Client: The target is a type II toxin-antitoxin system RelE/ParE family toxin from Rhizobiaceae: MAYRLRPSAEGDIYSIMSYIGQKNPRAALAWQDEIFRTFDLLADLPGIGIERTIGRGKLLFFPKDGYLIFFRRSGRHIEILRVLHGARDWGRLFR

The starting nanobody is: QLQLQESGPGLVKPSETLSLTCTVSGGPVLRKRRYSGWIRQPPGKGLEWIGHITFMGWTLYNPSLENRVTISVDTSKNQFSLKLSSVTAADTAVYYCARSRLSFSGEIIVEYRGQGTLVTVSS

Predicted starting complex, target first:
Amino acid sequence: MAYRLRPSAEGDIYSIMSYIGQKNPRAALAWQDEIFRTFDLLADLPGIGIERTIGRGKLLFFPKDGYLIFFRRSGRHIEILRVLHGARDWGRLFR
Amino acid sequence: QLQLQESGPGLVKPSETLSLTCTVSGGPVLRKRRYSGWIRQPPGKGLEWIGHITFMGWTLYNPSLENRVTISVDTSKNQFSLKLSSVTAADTAVYYCARSRLSFSGEIIVEYRGQGTLVTVSS
């Protein structure tokens, strides 16, 4: 199964890369490599996501290194919706 | 097998913008878990990392240069470029384009490097 990134997830990743990279550019590169490796894993094994029903549909999330990856199934793909720091942020976003 | 070749003017006037292009052959300019970037060596000094661009097109720069540096990519030409604005004599150096990765220990490893091009900042 393949994955697609929504523009919001791309923006999230960019912001996180910029934040980490201000302190340690090497750590930012490592984080980017690992987050995209995690997207590949989720595309292959979407059932490892934690499922919640929110309004009109199902939402999956997966914790990774202090971040939450939010995604959903979309036909033959998963869509990566957001990458957010901590659980509190998603509560406000998806309420 | 991957080859990188720098091109651009060898002489740049003070206060102007240094502009270089790296042409990549033998593979794509952007690749997952690889970084396309620039390093330089001023005369008689060690190598200084300038910055790089990732496969998603995101840039990370040496903080000491970030206000003056831009790295960009042209995938249709399989090239990436460096612009360094407001140059002074201190920017005289041999400039190399490079393809890098992270080691298991998290160290940056240069896998491929161009031959380098001397850029002199002078009137």

What is the site like?

Consultant: It is mostly helical, with the target's nonpolar I13, M17, L29 and F36 among charged residues such as R26, D33 and D40. Numbering is sequential along each chain. All structures and outcomes here are computed predictions, with no binding measurements behind them. The starting nanobody, our first working design, has no reliable placement on the target.

Client: What does the first step, W58K in the binder's CDR2, do?

Consultant: Predicted affinity is lower. A large aromatic ring gives way to a flexible, charged chain, but neither version docks convincingly, so contacts cannot explain the drop.

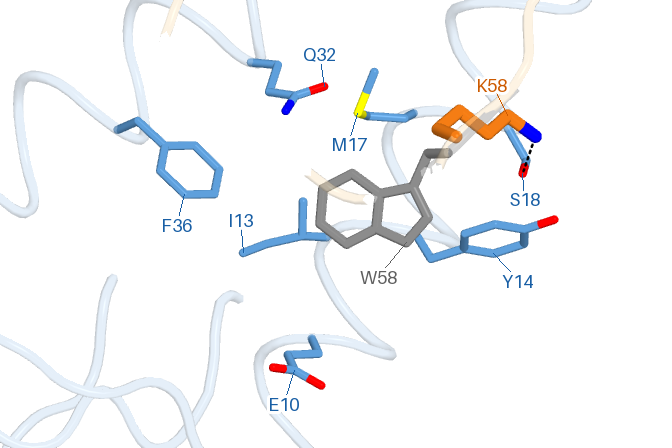
W58K, with the old side chain gray, the new one orange and target residues, including Y14, M17 and F36, blue. In every panel, a dashed line is a polar contact in that particular model; the text follows the consensus of the predictions, so the two can differ.

Client: And L102E, in CDR3?

Consultant: This also lowers predicted affinity. An acid replaces a hydrophobic side chain, with the binding position uncertain before and after.

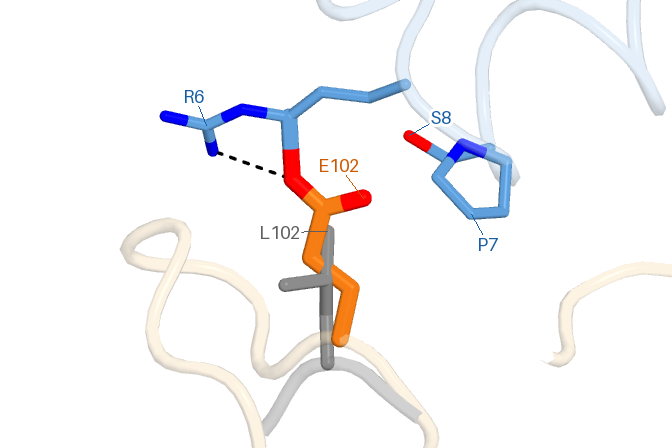
L102E with target R6, P7 and S8, the old binder overlaid on the new pose.

Client: What about I108N, in the same loop?

Consultant: Predicted affinity is essentially unchanged. The polar amide leaves the placement unresolved, and the working design keeps isoleucine.

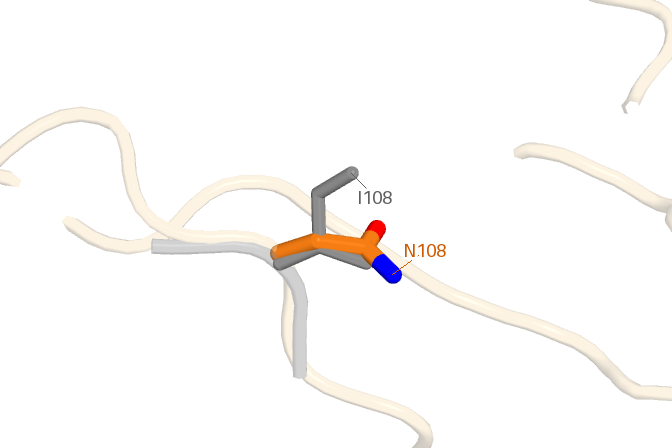
I108N, the old binder overlaid on the new pose, with no target residue close enough to draw.

Client: How does L102Q fare?

Consultant: It comes out lower in predicted affinity. Both the acid and the neutral amide fall short, suggesting that leucine's nonpolar character matters, though no dependable pose shows why.

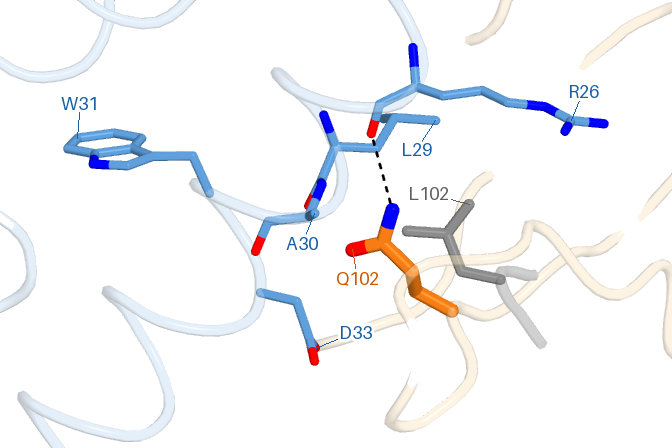
L102Q with target R26, L29, A30 and D33.

Client: What happens with I108W?

Consultant: Predicted affinity falls. Tryptophan is much bulkier than isoleucine, but the complex is too uncertain to establish a clash.

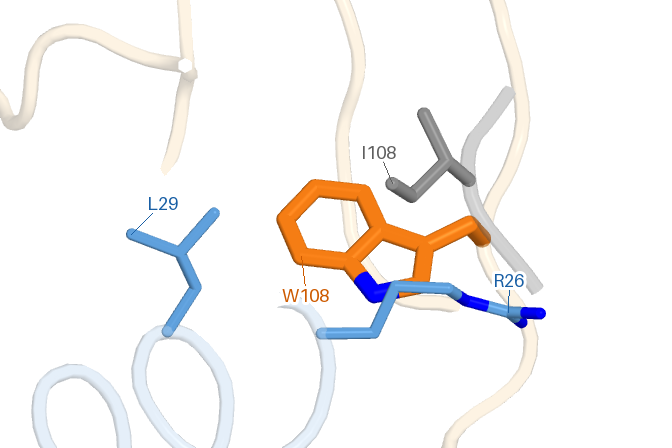
I108W with target R26 and L29.

Client: And I108Y?

Consultant: Again predicted affinity is lower, with no trustworthy contacts to interpret. Large rings may suit this position poorly. The starting sequence remains the working design.

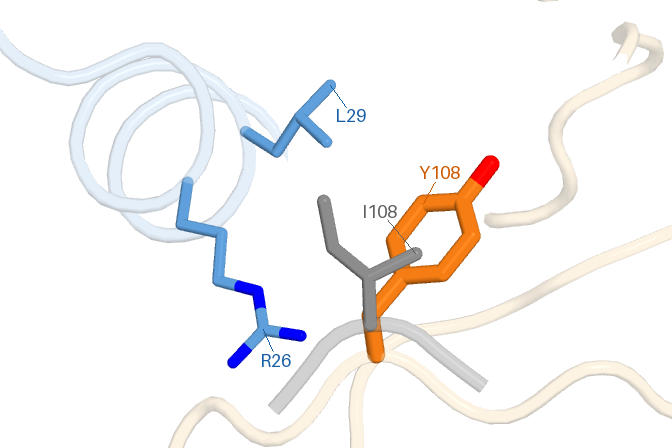
I108Y with target R26 and L29.

Client: What does L60Q do in CDR2?

Consultant: Predicted affinity is much higher, and the mutation joins the working design. The nanobody now takes a well-defined position, with its Q60 against the target's P25. Glutamine may suit a partly exposed spot, where its carbons can touch proline while its amide stays hydrated, though that contact hardly explains so large a gain.

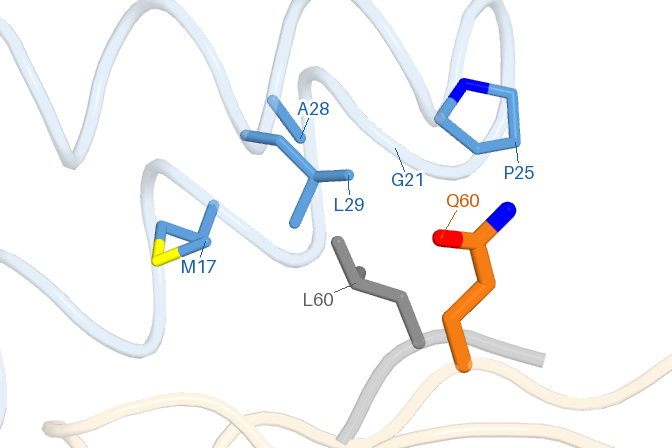
L60Q with target G21, P25, A28 and L29.

Client: How about F104G, in CDR3?

Consultant: Predicted affinity stays about level. Neither residue makes a consistent target contact, which probably explains why removing a whole ring matters so little. The working design retains F104.

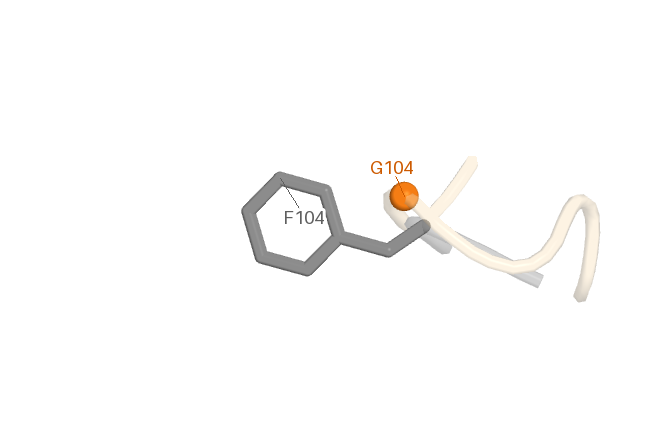
F104G, with no target residue near enough to show.

Client: What comes of Y35L, in CDR1?

Consultant: A large drop in predicted affinity. The binder's Y35 rests against the target's L29 and hydrogen-bonds to its D33. Leucine is hydrophobic but has neither the ring nor the hydroxyl, and the docking becomes uncertain.

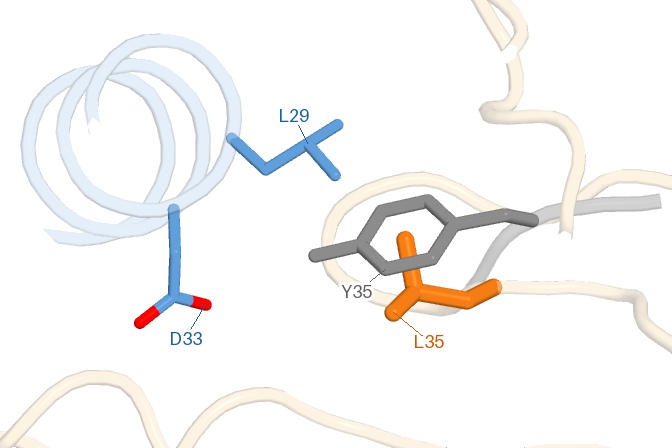
Y35L with target L29 and D33.

Client: And L102E, now with Q60 present?

Consultant: Predicted affinity is far lower. In the working design, L102 lies on the target's L29 and A30, whereas the glutamate variant has no settled position. Burying a charge against those nonpolar side chains is probably costly.

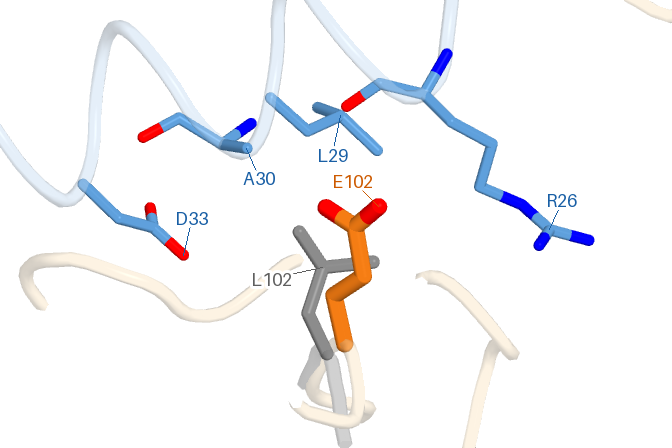
L102E overlaid on the earlier design's pose, with target R26, L29, A30 and D33.

Client: What is the effect of E107Y, in CDR3?

Consultant: It lowers predicted affinity sharply. The binder's E107 only grazes the target's R26, yet with tyrosine the placement becomes unreliable. Attraction between opposite charges may contribute, but so slight a contact does not account for the result.

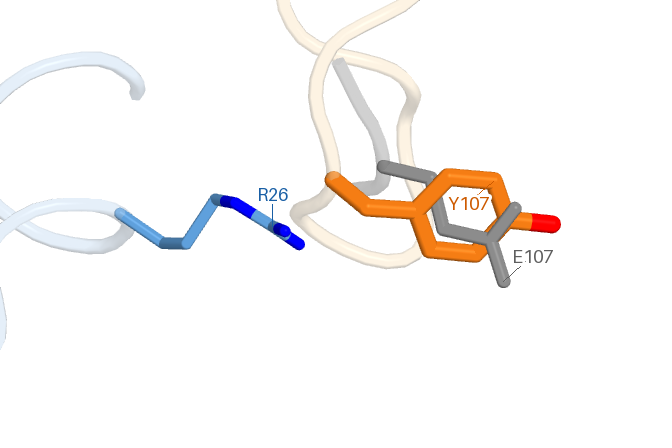
E107Y overlaid on the earlier design's pose, with target R26.

Client: How does Y35R compare?

Consultant: Its predicted affinity is much lower. Arginine could in principle pair with the target's D33, but no clear binding mode emerges. It may be a poor substitute for a flat ring against the target's L29.

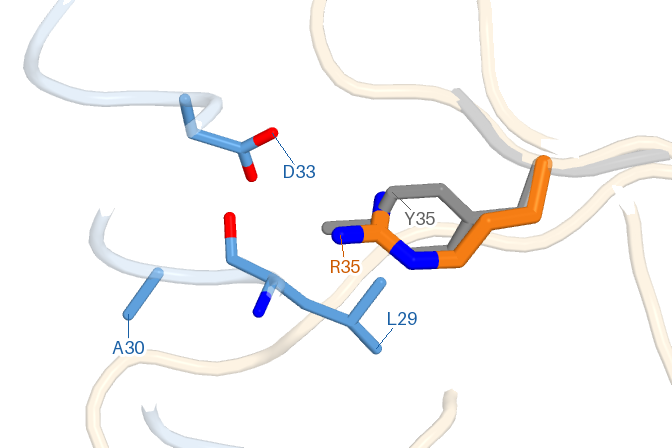
Y35R overlaid on the earlier design's pose, with target L29, A30 and D33.

Client: And Y35E?

Consultant: Predicted affinity falls steeply here too, and the defined pose is lost. Glutamate would offer the target's L29 little nonpolar surface and probably repel its D33, the residue that tyrosine hydrogen-bonds to.

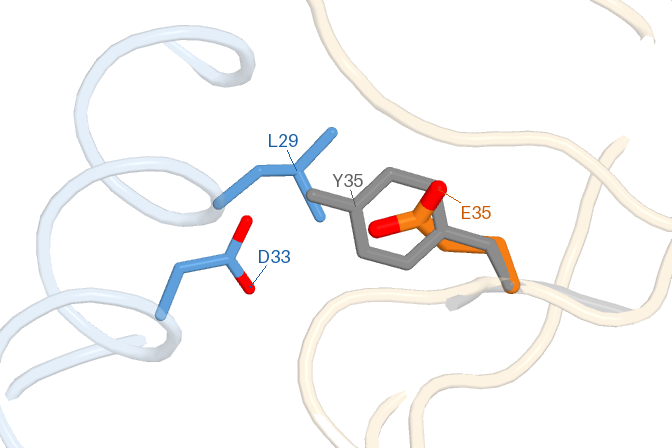
Y35E overlaid on the earlier design's pose, with target L29 and D33.

Client: What about I108Q?

Consultant: That step gives far lower predicted affinity. The binder's I108 leans on the target's R26, and with glutamine the complex is poorly defined. Isoleucine may fit the hydrocarbon stretch of arginine. The similar I108N mutation perhaps makes no difference because the starting design has no settled interface to lose.

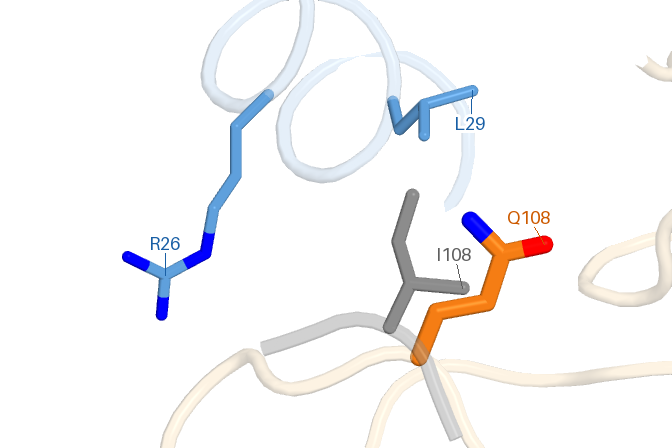
I108Q with target R26 and L29.

Client: What does R33L do in CDR1?

Consultant: Predicted affinity is much lower. The binder's R33 lies against the target's D33 and R37, while the leucine variant cannot be placed reliably. Arginine's reach, and its positive charge near the aspartate, may both matter.

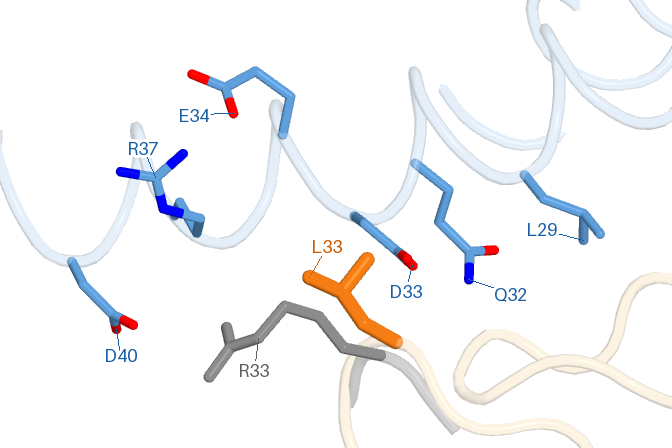
R33L overlaid on the earlier design's pose, with target D33, E34 and R37.

Client: And its neighbor, K32T?

Consultant: Predicted affinity is higher, so the working design becomes L60Q+K32T. The binder's K32 hydrogen-bonds to the target's Y3, forms a salt bridge with its D40 and touches its F36. Threonine keeps only the F36 contact, so the contacts alone do not explain the gain. Possibly those polar interactions fail to repay the cost of immobilizing and desolvating a long lysine.

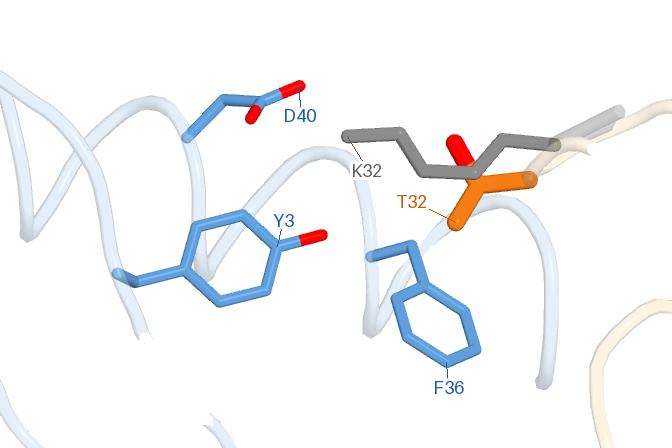
K32T with target Y3, F36 and D40.

Client: What happens with Y35F?

Consultant: Predicted affinity drops a long way. Phenylalanine keeps a ring that could meet the target's L29 but lacks the hydroxyl that bonds to its D33, and the pose becomes uncertain. Since only that group changes, the hydrogen bond looks important, consistent with the other replacements here.

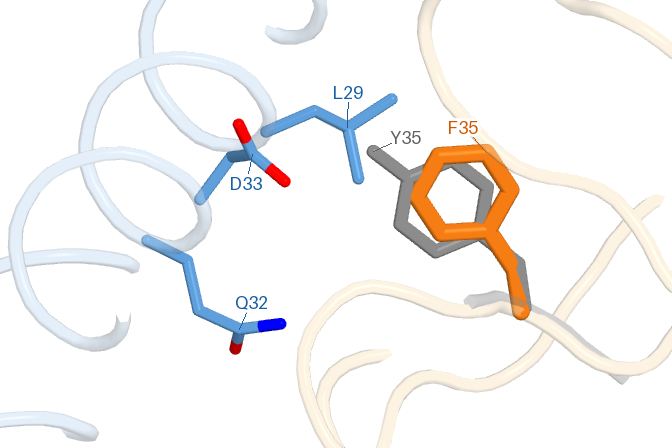
Y35F with target L29, Q32 and D33.

Client: How about M56V, in CDR2?

Consultant: It gives much higher predicted affinity and is carried forward. Methionine touches the target's E10 and F36, whereas valine sits against E10, I13 and Y14. Elsewhere, the binder's R33 picks up the target's F36, and the binder's W58 loses touch with the target's G21. A compact, branched side chain may fit this helix better and let its neighbors resettle.

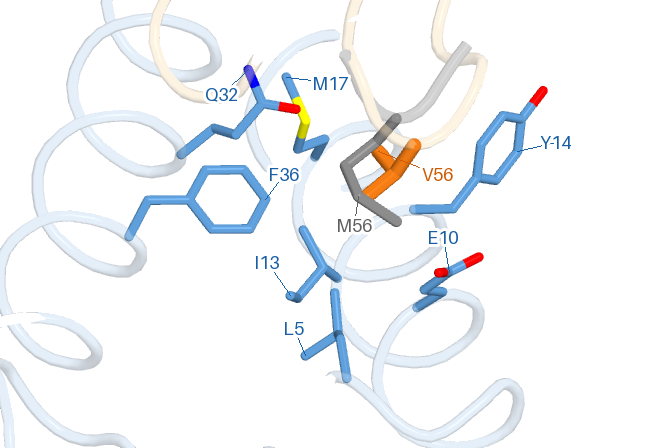
M56V with target E10, I13, Y14 and F36.

Client: Which design ranks best overall?

Consultant: K32T+M56V+L60Q, with a confidently modelled interface and much higher predicted affinity than the start. Its sequence is: QLQLQESGPGLVKPSETLSLTCTVSGGPVLRTRRYSGWIRQPPGKGLEWIGHITFVGWTQYNPSLENRVTISVDTSKNQFSLKLSSVTAADTAVYYCARSRLSFSGEIIVEYRGQGTLVTVSS

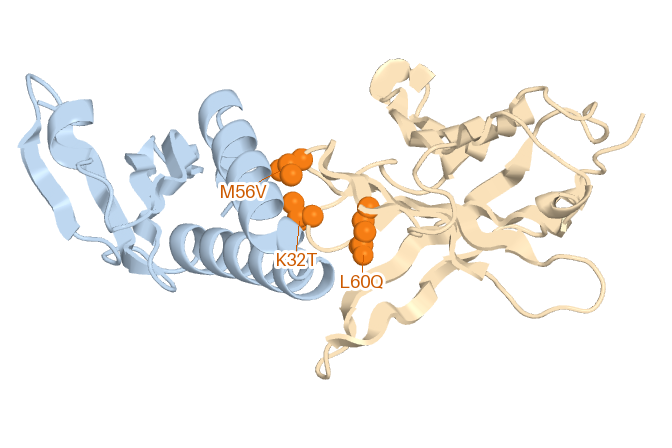
The whole final complex, target pale blue and binder pale orange, with side chains that differ from the start as orange spheres.

Client: So what does this target want from a binder?

Consultant: In CDR2, the predictions favor compact, nonpolar V56 on the target's I13 and Y14, and polar Q60 beside its P25. Between them, the binder's W58 spreads across the target's Y14, M17, S18, P25, A28 and L29. The binder's T54 hydrogen-bonds to the target's Q32 and the binder's F55 meets the target's F36, though no mutation tests either.

In CDR1, they favor a short threonine over lysine at 32, arginine at 33 against the target's D33 and F36, and tyrosine, hydroxyl included, at 35. In CDR3, they favor aliphatic L102 on the target's L29 and A30. The target's R26 is met by the binder's I108 and a backbone hydrogen bond from G106, and glutamate is preferred to tyrosine at 107.

The predictions argue against replacing the binder's Y35, and against leucine at 33, lysine at 58, polar side chains at 102, and large rings or glutamine at 108.